# An antibody on the face of an OB fold

The surface this antibody Fv covers is a patch of β-strands and their connecting loops, where acidic and basic side chains lie among hydrophobic ones. It belongs to an OB-fold domain-containing protein from Mesorhizobium.

Target sequence: MQWVECSGNGRIYSYSVTRRGDPYAIAFVTLDEGPKMMTNIVDCPVDKIAIDQQVSVVFRDLEGVPTPMFRPSAAL

Starting design: VH: EVQLQQSGAELVRPGALVKLSCKASGFTSTNYRIHWVKQRPEQGLEWIGRIVMGSGNTIYDPKFQGKASITADTSSNTAYLQLSSLTSEDTAVYYCARGELFGLTTGMMYWGQGTSVTVSS VL: DIQMTQSPASLSVSVGETVTITCRASENIDFLRAWYQQKQGKSPQLLVYAADNLADGVPSRFSGSGSGTQYSLKINSLQSEDFGNYYCQHEGSSGIWTFGGGTKLEIK

In silico complex, binder last:
């Protein structure tokens, strides 16, 4: 999948939160274009993570490489 | 109980070198970054760079290339900031901050207490 | 690199007033990473992350907002403990941090 051709938007299909220490979330996101991808949910409190929540891609530094992750979309 | 403990104040001469430390304790996660931030007296915050603990991957603000060197000892959960060729412009408080690699809260929740470095002739 | 222009540089206000501090990015960003409070002689403390999420333990009189190039921190009904310095912070996709220049909030 090429990011140039994607909106970068989708909805949470499923997720799992690990709560030891600082929480993190792994999710499958269904992109608006149809494909599902496994990714991290970031930049939000745990209680904003829900099945079907609208999310948008954000690129985070991972070992010096911008890496796609997803966060809840801005309101409307 | 979680804590970033920084090394003590330094009084050093121009042209010298100083190495500051930041020890993480009480945390359960092993996937984190340590960021270093400079604050000159009565001035704002300046980011120096960060290290990914474990891999040792570093990035620096270009302004600090050649001035700062960030290293880590993963076995002791300690990051280091080395400052070389010190001048009066390096007189500042230096903070470390811990960022989780994949954490939900992407702002820096955890900061060390700061280390004062004074460069005097 | 992205520059963050924070305004005002200082404010002199009374307890009970409402204040707004702004940060402007030199180009569109995905969202402002954080707002920090720093009291005299202390380390910075996280107030808001990802533009509009309050950090744990932060009073609800604080709120963040914004998108694109314009971001704001609002403090309703200012309390005596709110005086100090405030900084916005962004992190680009390359991992480089940029702080705003800061806002000193002083008692009138």

All structures here are computed, as is every judgment that binding rises, falls or holds steady; nothing is measured. Numbering runs sequentially along each chain, without an antibody numbering scheme. Binder residues carry VH or VL, and all others belong to the target. Each mutant is made from, and compared with, the working design, meaning the best so far.

## CDR-H3 and the edges of the site

We begin with VH Arg33→Tyr, VH Leu101→Ile, VH Phe102→Ala and VH Leu104→Glu. The arginine forms a salt bridge with Asp61, and VH Leu101 rests on Leu62. The phenylalanine covers Tyr24, Asn40, Leu62 and Met69, while VH Leu104 lies against Pro23, Val46 and Ile49. Should the mutant bind better or worse?

Worse, the prediction says. The pose shifts, the salt bridges to Asp61 disappear, and the alanine reaches only Met69. Lost charge pairing and thinner hydrophobic packing could both contribute.

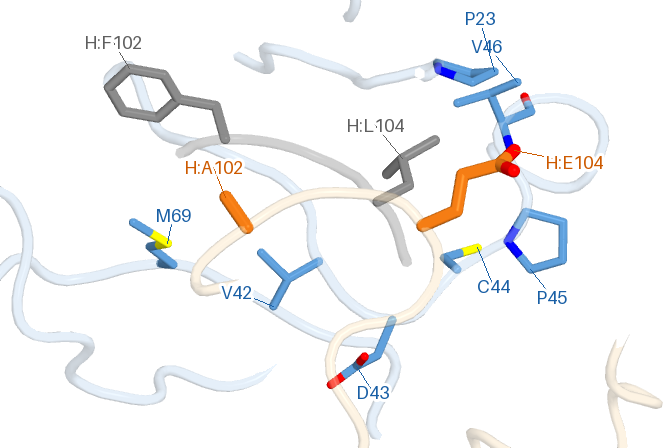
VH Leu104→Glu and VH Phe102→Ala near Pro23, Val46 and Met69, with old side chains gray, new ones orange and target residues blue. Only one of the repeated predictions is pictured each time, with dashes for its possible hydrogen bonds; only those that persist from model to model count as bonds in the text.

VL Ser93 sits against Phe59 and Pro66. If we built VL Ser93→Tyr, would it beat the working design?

Probably not; it is predicted to fall short. Tyrosine keeps Phe59 but loses Pro66, which suggests that a large ring fits this spot less well than serine.

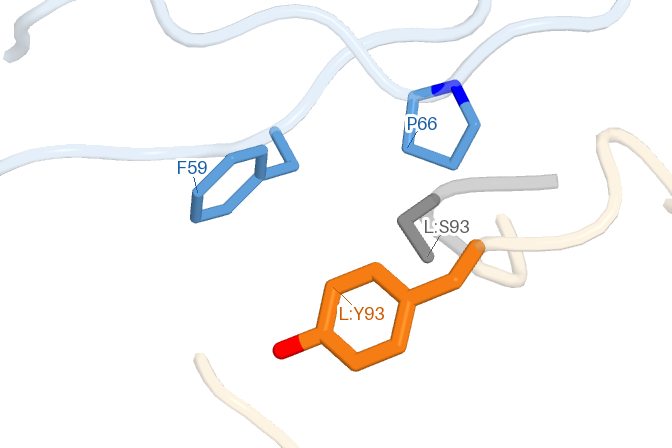
VL Ser93→Tyr beside Phe59 and Pro66.

Now combine VL Ser93→Tyr with VH Thr28→Gly, VH Arg50→Lys and VL Tyr49→Met. The threonine grazes Arg20, the arginine pairs with Asp61, and VL Tyr49 lies on Asp43 and Cys44. Before we order this mutant, does it hurt binding?

Yes, predicted binding suffers badly, and no reliable pose emerges. The serine replacement is already unfavorable alone, but we cannot apportion the rest.

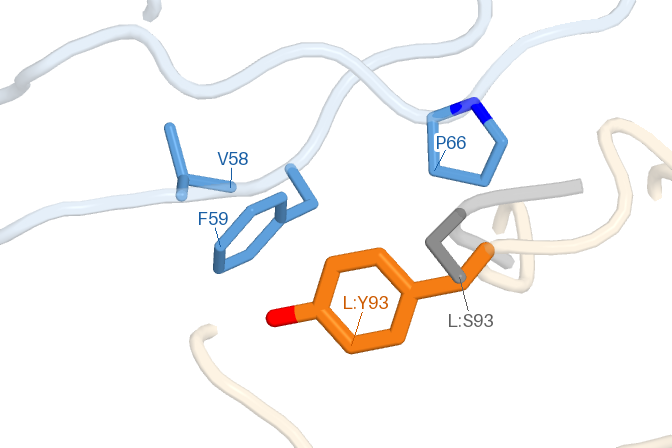
VL Ser93→Tyr near Val58, Phe59 and Pro66, with the mutant laid onto the earlier pose.

## Around Asp61 and Glu63

VH Val52 touches Glu63, and VL Glu91 sits near the like charge of Asp61. Do VH Val52→Leu and VL Glu91→Asp give better affinity?

No, the computed affinity is poorer. Leucine still touches Glu63, and the shorter acid loses steady contact with the target. Any relief from repulsion may be outweighed by losses elsewhere, including a hydrogen bond from VL Asn53 to the Asp43 backbone.

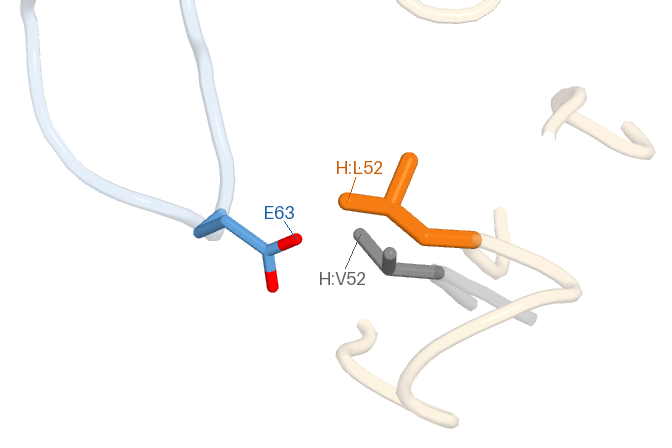
VH Val52→Leu beside Glu63.

VH Ser55 hydrogen-bonds to Glu63, while VL Tyr49 leans on Asp43 and Cys44. Is binding better or worse after VH Ser55→Thr and VL Tyr49→Arg?

Much worse, by prediction. Arginine near an aspartate sounds attractive, yet the complex cannot be placed with confidence, so we have no contacts to explain the drop.

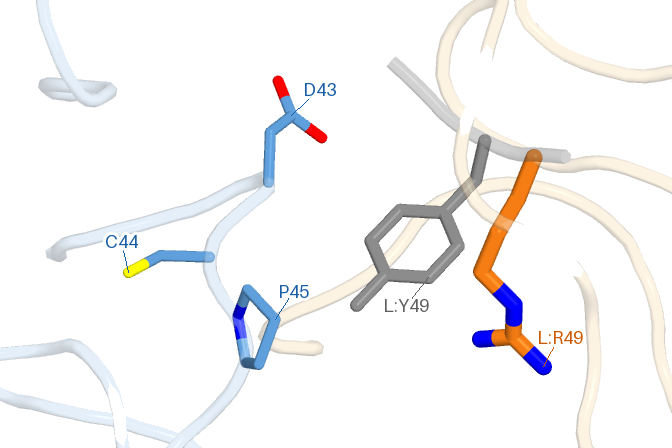
VL Tyr49→Arg with Asp43, Cys44 and Pro45.

Take VH Arg33→Tyr with VH Glu100→Lys. The arginine holds Asp61 by both side chain and backbone, and the glutamate lies against Asp22. Once built, would this mutant outdo the working design?

Probably not; it is expected to fall far short, and its pose is uncertain. Both mutants with VH Tyr33 fare poorly, hinting that the Asp61 salt bridge matters, though neither isolates it.

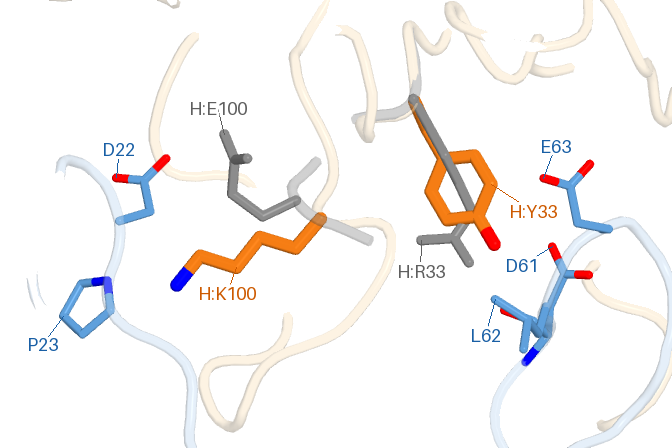
VH Glu100→Lys and VH Arg33→Tyr near Asp22 and Asp61, with the mutant laid onto the earlier pose.

## CDR-L1 and the neighboring loops

VL Phe31 spreads across Asp43, Val58 and Arg71. Before VL Phe31→Val goes on the order sheet, should we expect it to hurt?

No, it is predicted to help, and this mutant becomes the working design. Valine touches only Arg71, and neighboring VL Asp30 gains a salt bridge with Arg60. Perhaps the phenyl ring was shielding charged groups from water without offering them a hydrogen bond.

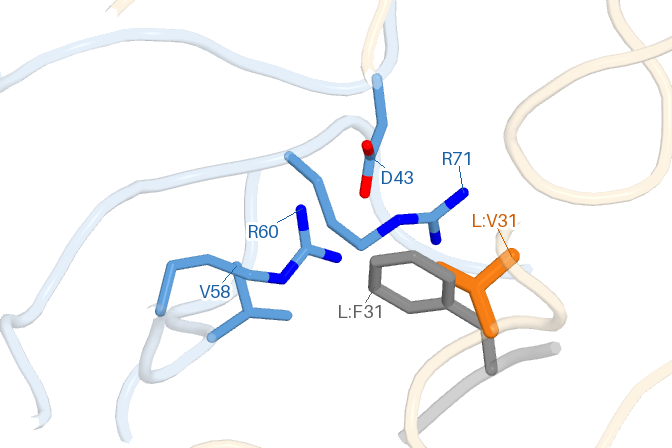
VL Phe31→Val among Asp43, Val58, Arg60 and Arg71.

Next come VH Gly103→Arg, VH Thr105→Asp, VL Tyr49→Trp and VL Ala50→Val. The glycine brushes Pro23, Tyr24 and Val42, the threonine has no lasting contact, and both VL residues touch Asp43. Does affinity improve?

No, the modelled affinity falls. The new arginine pairs with Asp43 and the new aspartate with Arg19, but the pose moves, separating VH Arg33 from Asp61 and VH Asn57 from Glu63. The new salt bridges apparently do not repay what is lost.

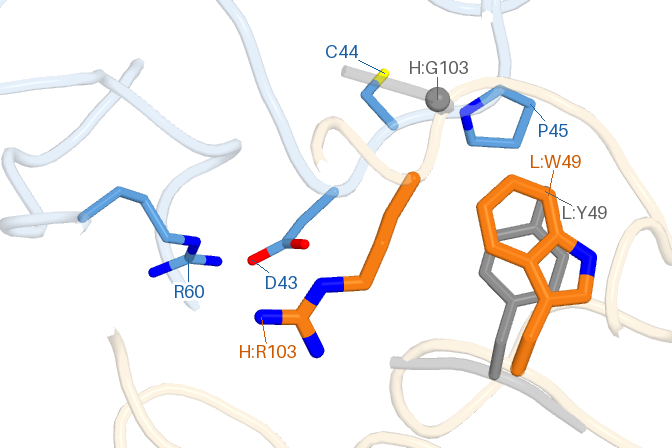
VH Gly103→Arg and VL Tyr49→Trp near Asp43, Cys44, Pro45 and Arg60, with the old binder laid onto the new pose.

VH Arg50 pairs with Asp61, which VL Gly95 only skims. After VH Arg50→His and VL Gly95→Tyr, would the antibody hold the target more tightly or less?

Far less tightly, according to the calculation, which finds no convincing pose. Histidine is shorter than arginine and mostly uncharged, and tyrosine needs room that glycine does not; either could be responsible.

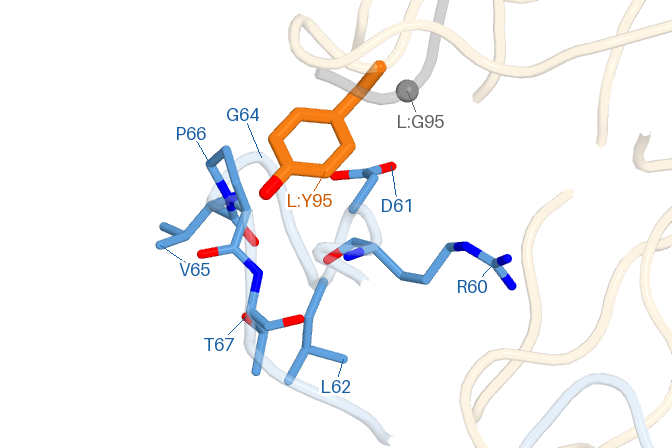
VL Gly95→Tyr near Arg60, Asp61 and Pro66, with the mutant laid onto the earlier pose.

Consider VH Thr28→Glu, VH Arg50→Tyr, VH Leu104→Val and VL Ser93→Asp. At present the threonine touches Arg20, the arginine binds Asp61, and the serine meets Phe59 and Pro66. The leucine nestles among Pro23, Tyr24, Ala25, Ile41, Val46 and Ile49. Would this mutant come out ahead if we made it?

Probably not; the prediction puts it far behind. The pose shifts, and only the valine among the new residues stays in steady contact, without reaching Ala25, Ile41 or Ile49. Asp61 also loses its arginine partners. Shallower packing and lost charge pairing are both plausible causes.

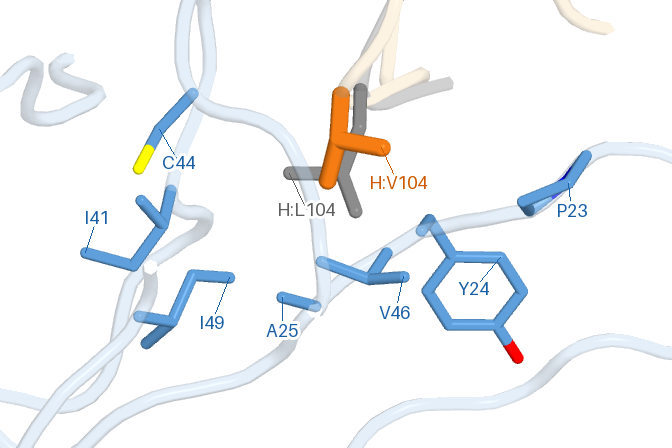
VH Leu104→Val among Pro23, Tyr24, Ala25, Ile41, Val46 and Ile49.

Now pair VH Arg50→His with VH Glu100→Arg, VL Asn53→Gly and VL Ser94→Asn. Besides the Asp61 salt bridge, the old residues supply, respectively, contact with Asp22, a hold on Pro45 and the Asp43 backbone, and a light touch on Asp61. Would ordering this set cost us binding?

Yes, a great deal by prediction, and no trustworthy pose remains. Replacing VH Arg50 is a recurring suspect, although it always comes with other mutations.

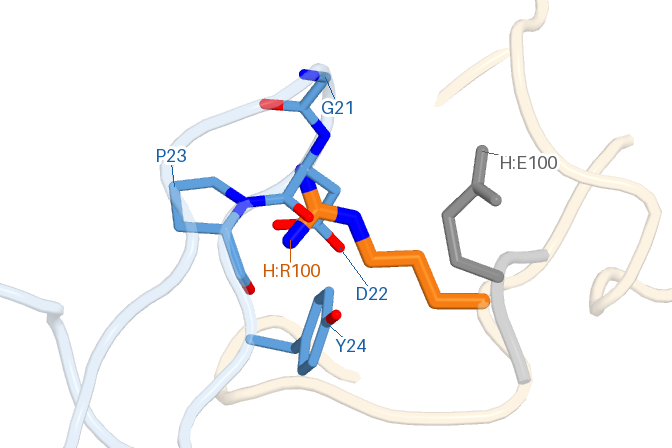
VH Glu100→Arg near Gly21, Asp22, Pro23 and Tyr24, with the mutant laid onto the earlier pose.

VH Gly107 makes no steady contact, and VL Val31 touches Arg71. Do VH Gly107→Ala and the reversion VL Val31→Phe raise affinity?

No, predicted affinity is much poorer. The ring returns to Asp43, Val58 and Arg71, the alanine stays clear of the target, and VH Thr106 loses its hydrogen bond to Asp43. This fits the idea that a nonpolar ring suits Asp43 poorly, though the alanine may share the blame.

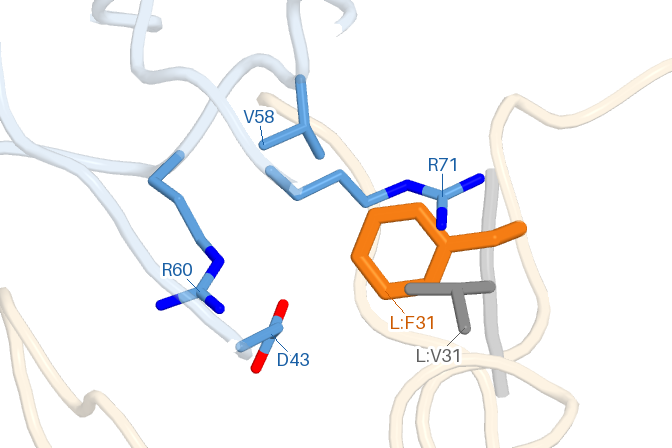
VL Val31→Phe among Asp43, Val58, Arg60 and Arg71.

## Aromatic contacts and CDR-H2

The framework residue VL Tyr49 now rests on Asp43. Would binding be better or worse with VL Tyr49→Phe?

Neither; it is predicted to be similar, so we keep tyrosine. Phenylalanine lies on Asp43, Cys44 and Pro45, suggesting that the hydroxyl is dispensable here.

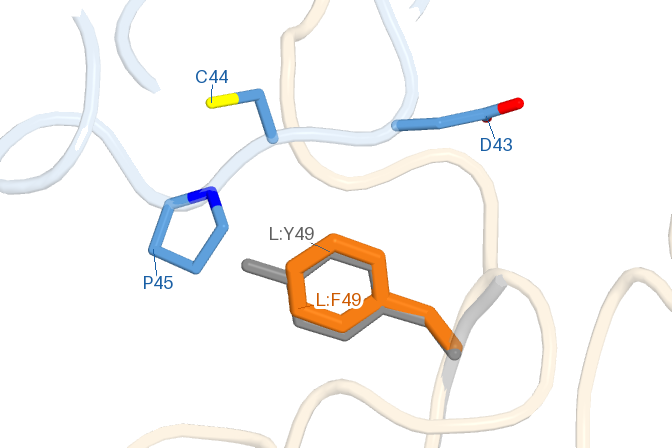
VL Tyr49→Phe against Asp43, Cys44 and Pro45.

VH Phe102 contacts Tyr24, Asn40, Leu62 and Met69. Supposing we built VH Phe102→Ile, would it win?

Probably not; the two are computed to be even, and the working design stands. Isoleucine keeps Tyr24 and Asn40, while VH Thr28 gains a hydrogen bond to the Gly21 backbone. An aromatic ring seems unnecessary at this position.

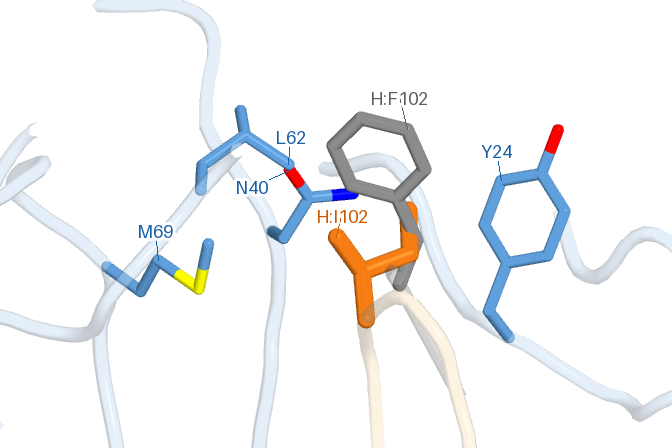
VH Phe102→Ile with Tyr24, Asn40, Leu62 and Met69.

VH Ser55 hydrogen-bonds to Glu63, and VH Asn57 to the backbone of Glu63 and Gly64. Before ordering VH Ser55→Phe with VH Asn57→Ser, should we expect harm?

Yes, modelled binding suffers. Phenylalanine can only lean on Glu63, and serine keeps the Glu63 backbone bond but misses Gly64. This loop probably prefers polar partners with enough reach.

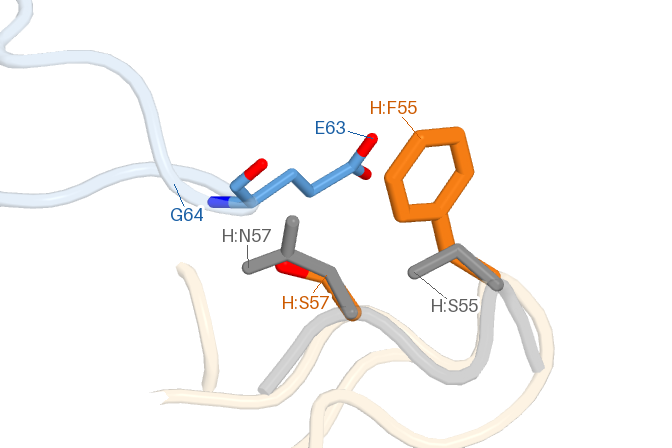
VH Asn57→Ser and VH Ser55→Phe beside Glu63 and Gly64.

## Asp43, Arg60 and the CDR-H3 loop

VH Thr105 has no regular partner, and VL Val31 still touches only Arg71. Do VH Thr105→Asn and VL Val31→Tyr give higher affinity?

Yes, predicted affinity improves, and both enter the working design. Tyrosine covers Asp43, Val58 and Arg71 as phenylalanine did, but also hydrogen-bonds to Asp43 and Arg60. VL Asp30 gives up its salt bridge, while CDR-H3 gains backbone bonds to Asp43 and Cys44. The hydroxyl plausibly makes a ring welcome among these charges, though the asparagine, which just grazes Asp43, may contribute too.

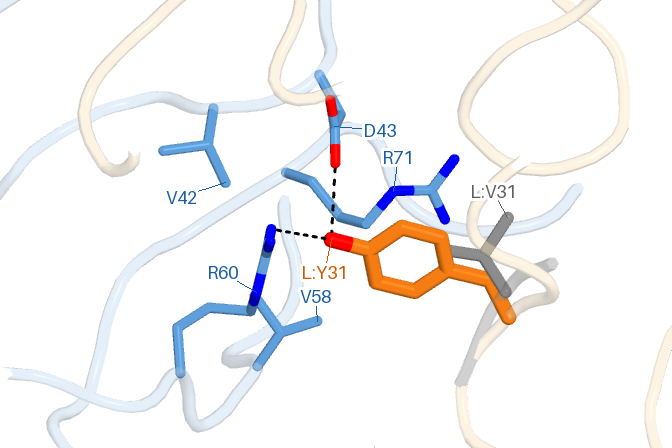
VL Val31→Tyr among Val42, Asp43, Val58, Arg60 and Arg71.

Within CDR-H3, take VH Gly99→Thr, VH Phe102→Ile, VH Gly107→Ala and VH Met109→Arg. The phenylalanine now meets Asn40, Leu62 and Met69, VH Gly107 brushes Asp43, and the other two have no steady contact. Better binding or worse?

Better, according to the prediction, and all four are carried forward. Isoleucine keeps the ring's partners, and arginine forms a salt bridge with Asp22. That bridge is a tempting explanation, but the threonine and alanine could be shaping the loop without contacting the target.

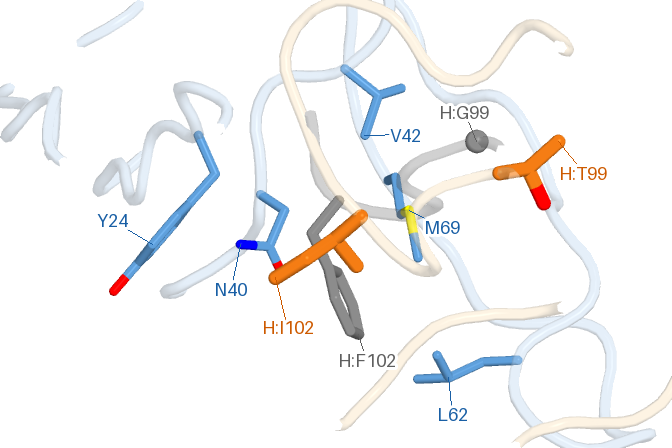
VH Phe102→Ile and VH Gly99→Thr, with Tyr24, Asn40, Val42, Leu62 and Met69.

VL Arg33 lies against Arg60, positive beside positive. If we made VL Arg33→Trp, would it beat the working design?

Probably not; it is predicted to fall far short. Tryptophan finds no stable contact, and both VL Tyr31 and VH Gly103 lose hydrogen bonds to Asp43. Despite its charge, the arginine may support this network in a way the bulky ring cannot.

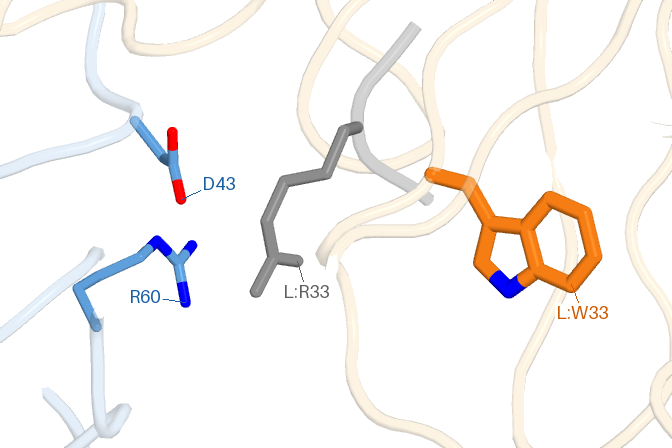
VL Arg33→Trp near Asp43 and Arg60.

## What this surface asks of a binder

The best design carries VH Thr99, VH Ile102, VH Asn105, VH Ala107, VH Arg109 and VL Tyr31. It is predicted to bind far better than the starting design, with a confidently modelled interface.

Its sequence: VH: EVQLQQSGAELVRPGALVKLSCKASGFTSTNYRIHWVKQRPEQGLEWIGRIVMGSGNTIYDPKFQGKASITADTSSNTAYLQLSSLTSEDTAVYYCARTELIGLNTAMRYWGQGTSVTVSS VL: DIQMTQSPASLSVSVGETVTITCRASENIDYLRAWYQQKQGKSPQLLVYAADNLADGVPSRFSGSGSGTQYSLKINSLQSEDFGNYYCQHEGSSGIWTFGGGTKLEIK

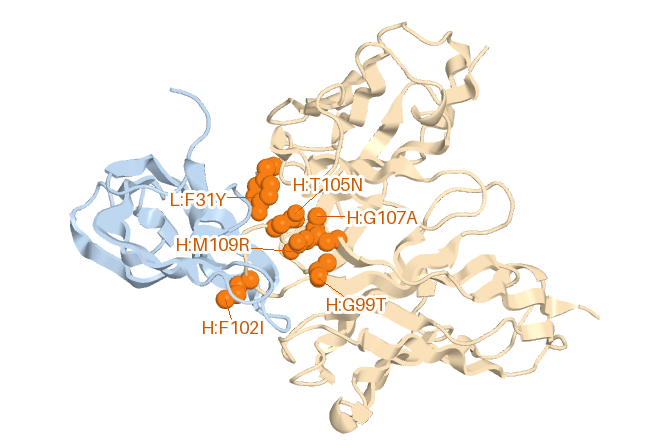
The final complex, with the target pale blue, the binder pale orange and side chains that differ from the start as orange spheres.

The predictions favor meeting the target's acids with complementary partners. Asp61 takes VH Arg33 and VH Arg50, Asp22 takes VH Arg109 and VH Tyr110, and the Glu63 loop takes the polar VH Ser55 and VH Asn57. Around Asp43 and Arg60, they favor hydrogen bonding from VL Tyr31 and VH Thr106, with VL Arg33 retained and VL Glu91 pairing with Arg60.

For packing, they favor VH Leu104 against Pro23, Tyr24, Val46 and Ile49, with the loop's backbone bonded to the target's. Either isoleucine or phenylalanine serves at VH 102, and either tyrosine or phenylalanine at VL 49.

The clearest things to avoid are phenylalanine at VL 31, tyrosine in place of the small VL Ser93, and tryptophan at VL 33. Mutants that replace the Asp61 arginines or VH Leu104 also fare poorly, though always alongside other mutations. Throughout, the predictions favor adding contacts while preserving the pose and its existing hydrogen bonds.